# Nanobody variants against a thioredoxin domain-containing protein

The target is a thioredoxin domain-containing protein from the Parcubacteria group.

Target sequence: MKLLKFGAVWCKECLVMKPMWAEIEEEIPELASEYYEADDNPEILKKYSVSDVPAFIFLDKEGTEILRLQGLQSKEELVKIVKENLDK

Starting nanobody (VHH), numbered sequentially like the target: EVQLAESGGGLVEPGGSLRLSCAASGRTFSIVAMGWGRQAPGKQRELVATIYIDGSTNYVDSVKGRFTISRDNAKNTVYLQMNSLKPEDTAVYYCNAHTPLSPGIQLVSWGQGTQVTVSS

Predicted complex (target, then binder):
Amino acid sequence: MKLLKFGAVWCKECLVMKPMWAEIEEEIPELASEYYEADDNPEILKKYSVSDVPAFIFLDKEGTEILRLQGLQSKEELVKIVKENLDK
Amino acid sequence: EVQLAESGGGLVEPGGSLRLSCAASGRTFSIVAMGWGRQAPGKQRELVATIYIDGSTNYVDSVKGRFTISRDNAKNTVYLQMNSLKPEDTAVYYCNAHTPLSPGIQLVSWGQGTQVTVSS
Repeated sequence: MKLLKFGAVWCKECLVMKPMWAEIEEEIPELASEYYEADDNPEILKKYSVSDVPAFIFLDKEGTEILRLQGLQSKEELVKIVKENLDK
Repeated sequence: EVQLAESGGGLVEPGGSLRLSCAASGRTFSIVAMGWGRQAPGKQRELVATIYIDGSTNYVDSVKGRFTISRDNAKNTVYLQMNSLKPEDTAVYYCNAHTPLSPGIQLVSWGQGTQVTVSS
């Protein structure tokens, strides 16, 4: 499983989510993730049909999307989702 | 759980047309979007078209004007009308469905795929 994180400097919710993901990634070091600044990566946003930020896209080992998250999420919910999908 | 079954693939000459169908079964009342992705040999799956519950649609640029997605809500079925087909459209076409797990979180389910081959 691989996580794609989409955010922007003008995005207030992204400021909440960034430190939350940093904590989760420290607690689950096997989680592979990438961050994309939306204004610098328009082609990647098109590829994954991302229309709003923050967005978090879970890809399986083959690179196929299995889950899509949009907006503010609690750390507790995110940890649960990550653990349930790590082996995919 | 949602199960998806694609049909309508085949061999067609350049410039020809095909209509793909995808029937959803299981817990279909929770579906908030359905669509199509495609995967050519050696490539990652790319999104092609999506139709949302409000009837709005989205297409990848390479198929705009040639492909039309539509939905029959009574049958929980989506269609992809594919016109002016090109060799570059050759791929396995996969149906997908989005179902909410909780606010802001959607599960994406995929079918088994149907082969579309555009060749003379």

All structures and changes in binding described here are computed predictions rather than measurements.

## Variant 1

The CDR3 mutations L101→H, P103→R and G104→L give a large predicted loss against the starting design, which remains the template. In the template, L101 grazes target L67, the P103 backbone hydrogen-bonds to target Q73, and G104 pairs backbone to backbone with target Q70. The variant cannot be placed reliably, so its contacts are unknown. Proline and glycine have unusual backbone preferences, and replacing both may distort the loop.

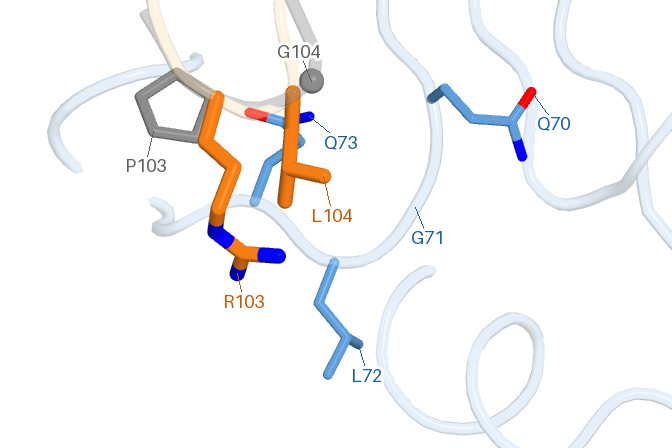
G104→L and P103→R beside target Q70, G71, L72 and Q73, with old side chains gray, new ones orange and target residues blue. In every panel, a dashed line is a polar contact in that particular model; the text follows the consensus of the predictions, so the two can differ.

## Variant 2

Combining N58→R in CDR2 with P103→D and L107→M in CDR3 produces a predicted loss. Binder position 58 trades a hydrogen bond to target S49 for packing against it, and M107 only brushes target I66 and L67, whereas leucine packed on L67. D103 keeps the backbone bond to target Q73. New contacts between framework Q44 and target G63 apparently do not compensate, and the template is kept.

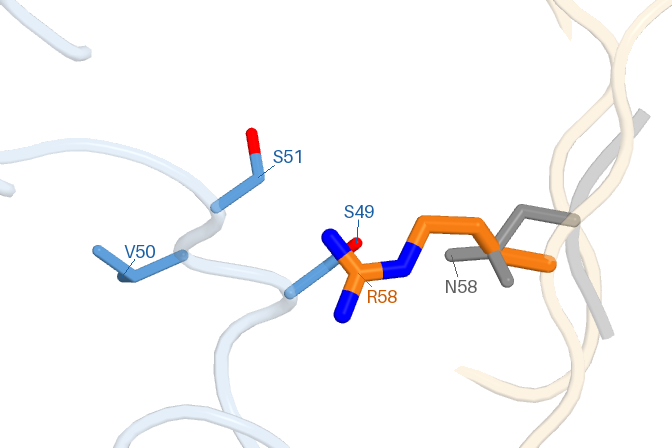
N58→R near target S49, V50 and S51.

## Variant 3

L107→R alone yields a predicted gain and becomes the template. The contacts do not explain this: leucine packs on target L67, while arginine merely skims I66 and L67. Position 107 may be exposed enough to suit a polar side chain better than a hydrophobic one.

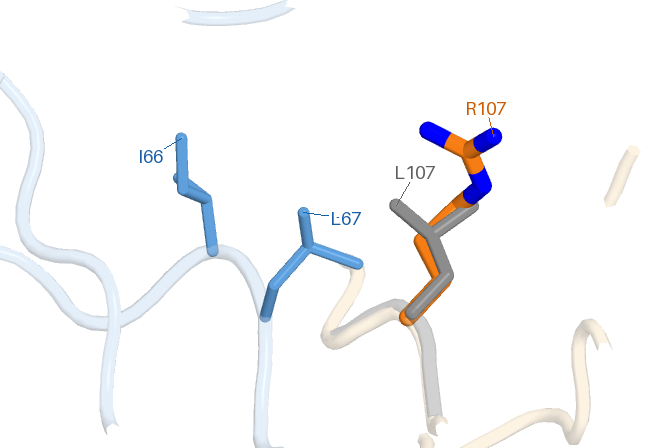
L107→R beside target I66 and L67.

## Variant 4

A large predicted loss follows N58→I, S102→R and the reversion R107→L. Binder R102 forms a salt bridge with target E77, which serine hardly reached, but also approaches the like charge of target K80. I58 gives up the hydrogen bond to target S49, framework Q44 loses its bond to target K47, and L107 makes only marginal contact. Undoing the previous gain probably contributes, although the three effects cannot be separated. The template stands.

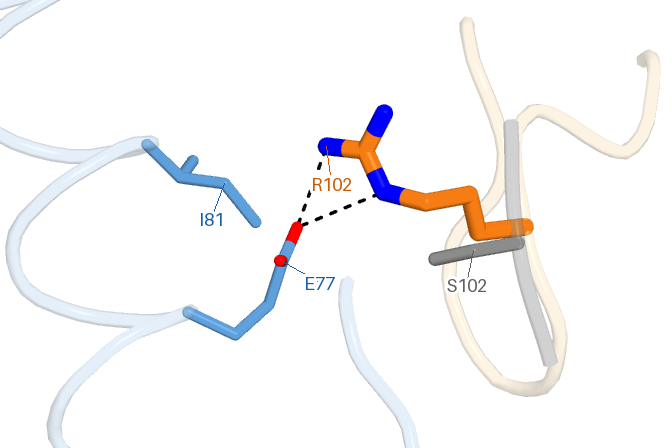
S102→R near target E77 and I81.

## Variant 5

With N58→I, H98→I and P103→K, the predicted loss is large, and none is retained. Neither isoleucine holds a steady contact, so the binder loses its hydrogen bond to target S49 and the light touch of CDR3 H98 on target E65 and R68. K103 bonds to target Q73, which proline only grazes in this template, but does so through its backbone, a contact that needs no lysine.

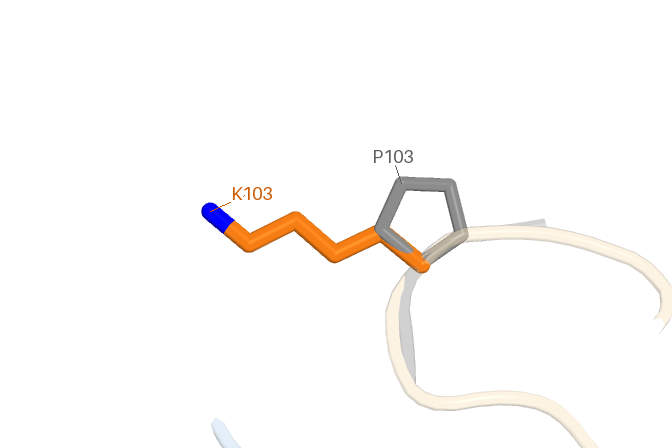
P103→K, with no target residue close enough to be drawn.

## Variant 6

N58→Q leaves predicted binding essentially unchanged and is not adopted. The longer amide loses the hydrogen bond to target S49 and stays only loosely in contact. That bond therefore seems to contribute little by itself.

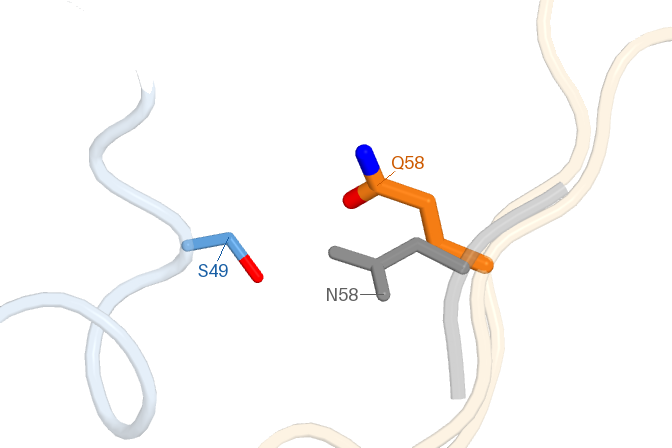
N58→Q beside target S49.

## Variant 7

Y52→F and N58→I in CDR2, together with I105→V in CDR3, bring a predicted gain and form the next template. Binder I58 now packs on target K46, S49 and S51, F52 lightly touches both serines, and T50 gains a hydrogen bond to S49. V105 keeps target L69 and I81 and exchanges Q73 and E77 for L67, a more uniformly hydrophobic setting. Binder H98 also packs on target R68, while Q44 loses its bond to target K47.

N58→I does not pack this way in variants 4 and 5, so its fit appears to depend on the accompanying mutations. No single change can be given the credit.

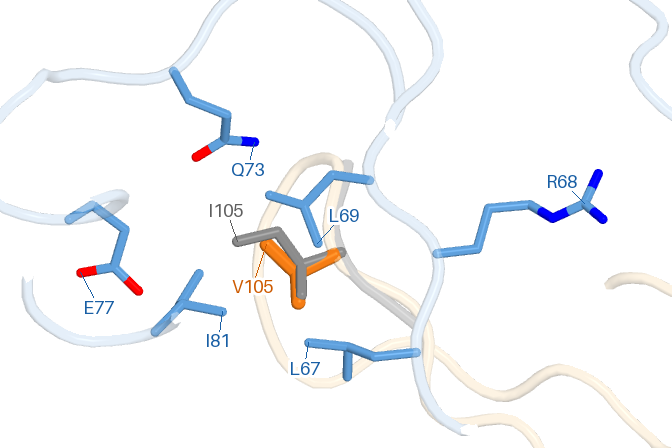
I105→V among target L67, R68, L69, Q73, E77 and I81.

## Variant 8

F29→S in CDR1, with T99→L and V105→I in CDR3, results in a predicted loss, leaving the template in place. Binder positions 29 and 99 have no steady target contact before or after. I105 adds target Q73 and E77 to the partners of valine, and Q106 gains packing on target R68, but V108 loses target L67. The extra methyl group may shift the loop, or the other two mutations may alter loop shape indirectly.

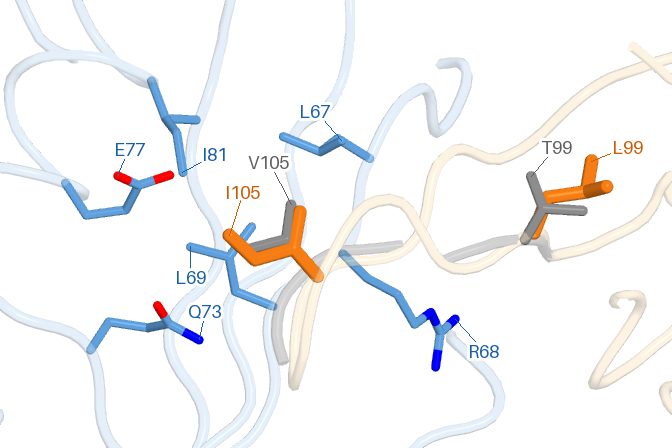
V105→I and T99→L, with target L67, R68, L69, Q73, E77 and I81.

## Variant 9

The single mutation V105→W causes a large predicted loss and is discarded. Tryptophan keeps target L67, L69 and I81 and reaches further, to target F58, R68 and L78, while binder V108 loses its packing on L67. The bulky ring probably wedges between the target's strand and helix at the expense of the neighboring fit. Touching more hydrophobic residues is no advantage here.

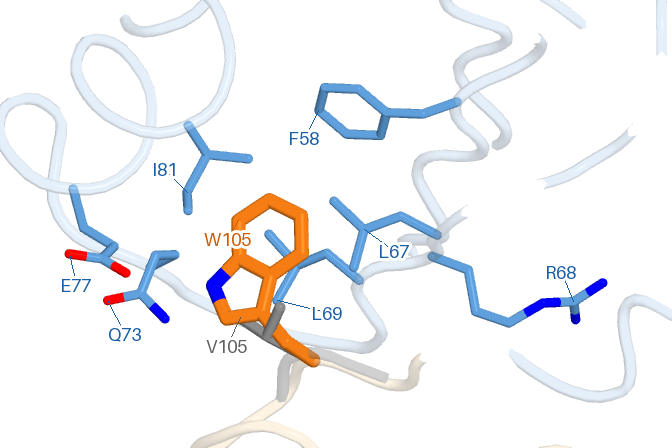
V105→W among target F58, L67, R68, L69, Q73, E77 and I81.

## Variant 10

For L101→Y, P103→V and G104→K, the model predicts a large loss, and the template is unchanged. Binder Y101 packs on target L67, which leucine only grazed, and hydrogen-bonds to target E84. The backbone bonds to target Q73 and Q70 persist, and K104 adds a bond to the backbone of target L72. Binder V108 again loses L67, but the contacts otherwise explain little. Strain from replacing the proline and glycine is one possibility.

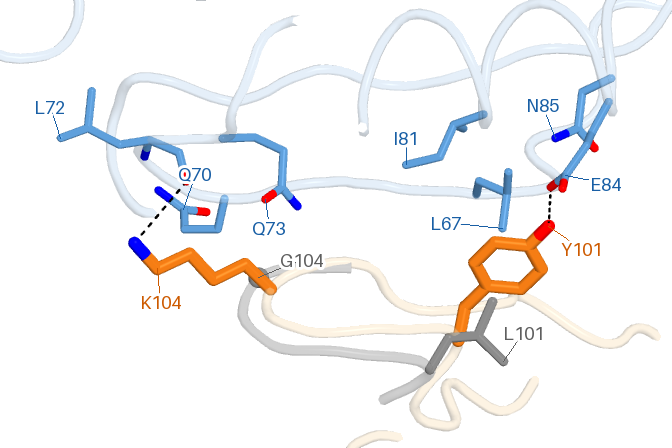
G104→K and L101→Y, with target L67, Q70, L72, Q73, I81, E84 and N85.

## Variant 11

The adjacent CDR3 mutations P100→E, L101→I and S102→R deliver a predicted gain, and all three enter the template. Binder R102 forms a salt bridge with target E77, this time without the close approach to K80 seen in variant 4. E100, like the proline before it, has no steady contact, and I101 loses a faint one with target L67. Binder Q106 gains packing on target R68, while V105 releases L67 and I81, suggesting that the loop has resettled. Either the bridge or the loop shape could account for the gain.

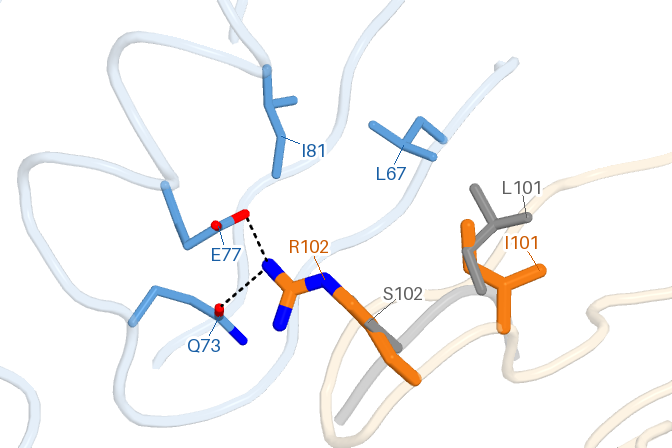
S102→R and L101→I, with target L67, Q73, E77 and I81.

## Variant 12

R102→A makes no appreciable difference to predicted binding, and arginine stays in the template. Alanine loses the salt bridge to target E77 and makes no steady contact in its place. The bridge thus appears dispensable, as surface ion pairs competing with water often are. The preceding gain more likely involves positions 100 and 101, or the removal of serine.

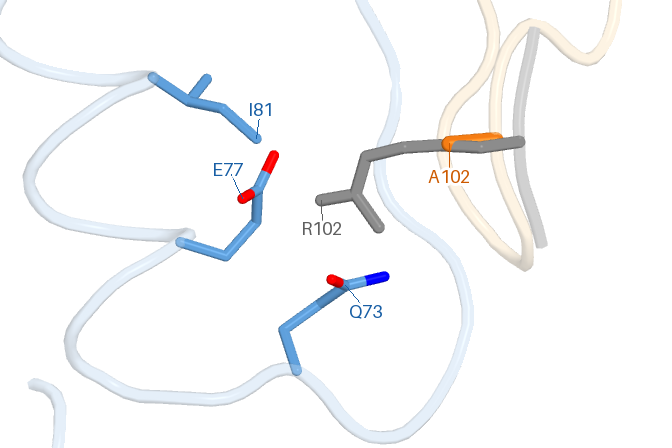
R102→A near target Q73, E77 and I81.

## Variant 13

Together, F52→L, G104→Y and V108→R incur a large predicted loss and are dropped. In the template, F52 packs on target S51, and G104 makes backbone bonds to target Q70 and Q73. Binder V108 pairs with the backbone of target I66 and packs on E65, I66 and L67. No dependable binding pose emerges for the variant. Large side chains at both ends of the CDR3 pairing could plausibly keep it from lying along the target strand.

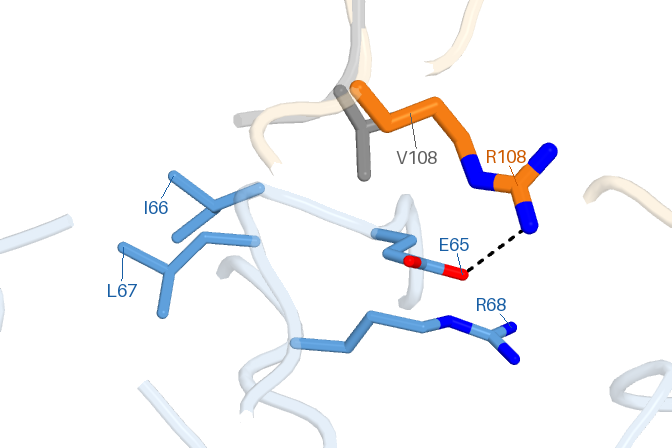
V108→R beside target E65, I66, L67 and R68.

## Variant 14

Reversing a charge with R107→E is neutral for predicted binding, so the template keeps arginine. Both side chains only skim target I66 and L67. This suggests that the gain in variant 3 comes from replacing leucine with a polar residue rather than from positive charge.

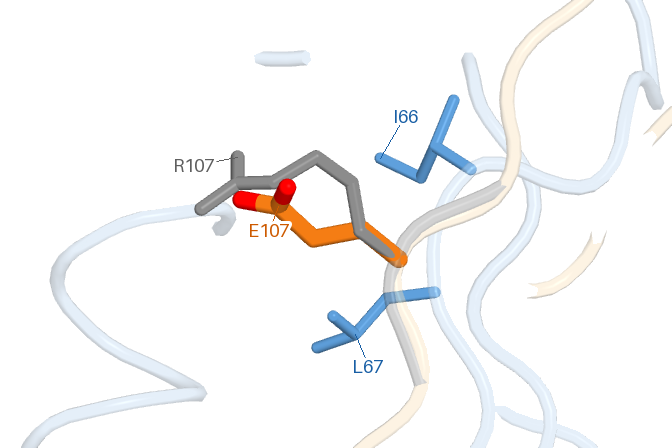
R107→E beside target I66 and L67.

## Variant 15

Y59→L, R102→T and Q106→K lead to a large predicted loss and are not carried forward. In the template, Y59 in CDR2 grazes target K46, R102 bridges to target E77, and Q106 both packs on target R68 and pairs with its backbone. The variant has no reliable pose. Since the bridge is dispensable, repulsion between binder K106 and target R68 is a more plausible cause, though a role for Y59→L or the threonine cannot be excluded.

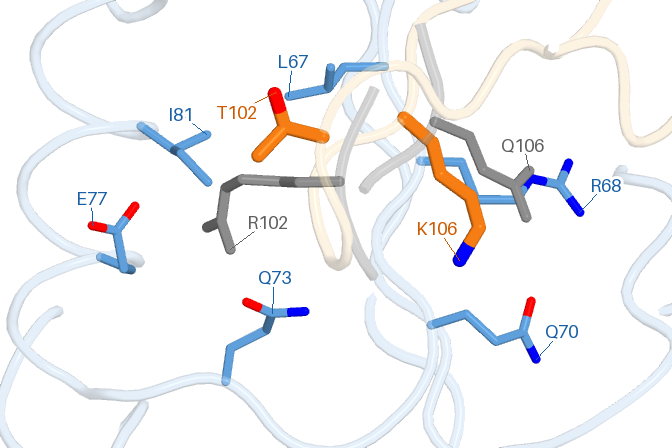
Q106→K and R102→T laid onto the template's pose, with target L67, R68, Q70, Q73, E77 and I81.

## Variant 16

The set I58→E, H98→S and V108→M shows a large predicted loss, and the template is retained. Binder E58 hydrogen-bonds to target S49 but lacks the packing of isoleucine on K46, S49 and S51. S98 no longer reaches target R68, and M108 keeps the backbone pairing with target I66 but loses L67. Framework Q44 and L47 also detach from target E62 and Y48, respectively. Packing is lost across the interface, and one new hydrogen bond seems a poor exchange.

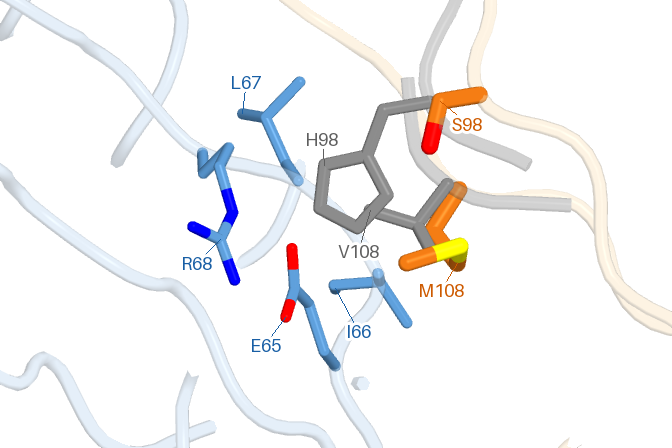
V108→M and H98→S, with target E65, I66, L67 and R68.

## Variant 17

Introducing F52→L, Y59→F and G104→L gives a large predicted loss, so the template holds. Both CDR2 positions lose contact, 52 with target S51 and 59 with target K46. Binder L104 still pairs with target Q70 and now packs on it, but the backbone bond to Q73 disappears. As in variant 16, framework Q44 and L47 leave target E62 and Y48, which suggests a shift of the whole nanobody.

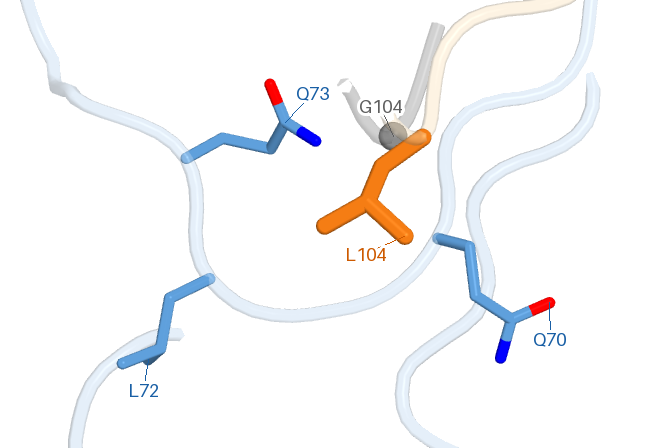
G104→L near target Q70, L72 and Q73.

## Variant 18

Y59→R, R107→E and V108→N amount to a predicted loss and are not adopted. Binder positions 59 and 107 remain in marginal contact, and R107→E is neutral alone. N108 keeps its backbone pairing with target I66 and hydrogen-bonds to E65, but no longer packs on I66 or L67. Lost hydrophobic packing is a likely cause, although R59 also places a positive charge near target K46.

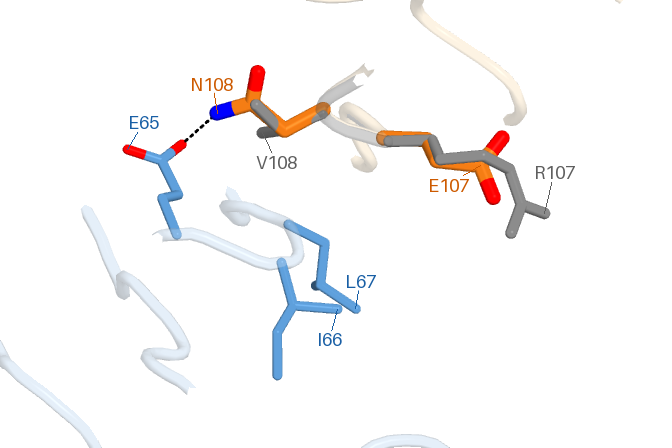
V108→N and R107→E, with target E65, I66 and L67.

## Final design and what the predictions favor

The best design is variant 11, which has a confidently modelled interface and a large predicted gain over the start. It carries Y52→F, N58→I, P100→E, L101→I, S102→R, I105→V and L107→R.

Final sequence: EVQLAESGGGLVEPGGSLRLSCAASGRTFSIVAMGWGRQAPGKQRELVATIFIDGSTIYVDSVKGRFTISRDNAKNTVYLQMNSLKPEDTAVYYCNAHTEIRPGVQRVSWGQGTQVTVSS

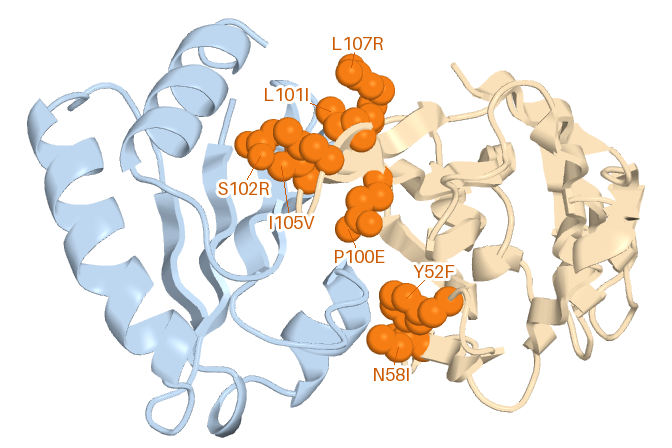
The final complex, with the target pale blue, the binder pale orange and side chains that differ from the start as orange spheres.

The predictions favor a CDR3 that runs along the target's strand, with binder G104, Q106 and V108 pairing with the backbones of target Q70, R68 and I66. Compact hydrophobic side chains suit binder positions 105 and 108, against target L69 and I66/L67, while H98 and Q106 pack on target R68. Position 107 accepts either charge, and arginine there is favored over leucine. The salt bridge from position 102 to target E77 is optional.

In CDR2, the favored arrangement packs F52 and I58 against the target surface formed by K46, S49 and S51, with binder T50 hydrogen-bonding to S49. The framework completes the interface: Q44 meets target E62, R45 and W110 pack on target T64, L47 rests on target Y48, and D61 forms a salt bridge with target K46.

The clearest thing to avoid is tryptophan-sized bulk at binder position 105. Every variant that replaces binder Y59, H98, P103, G104, Q106 or V108 also shows a predicted loss, though always alongside other mutations. The predictions therefore favor keeping these residues and the fit of the CDR3 backbone over adding contacts with larger side chains.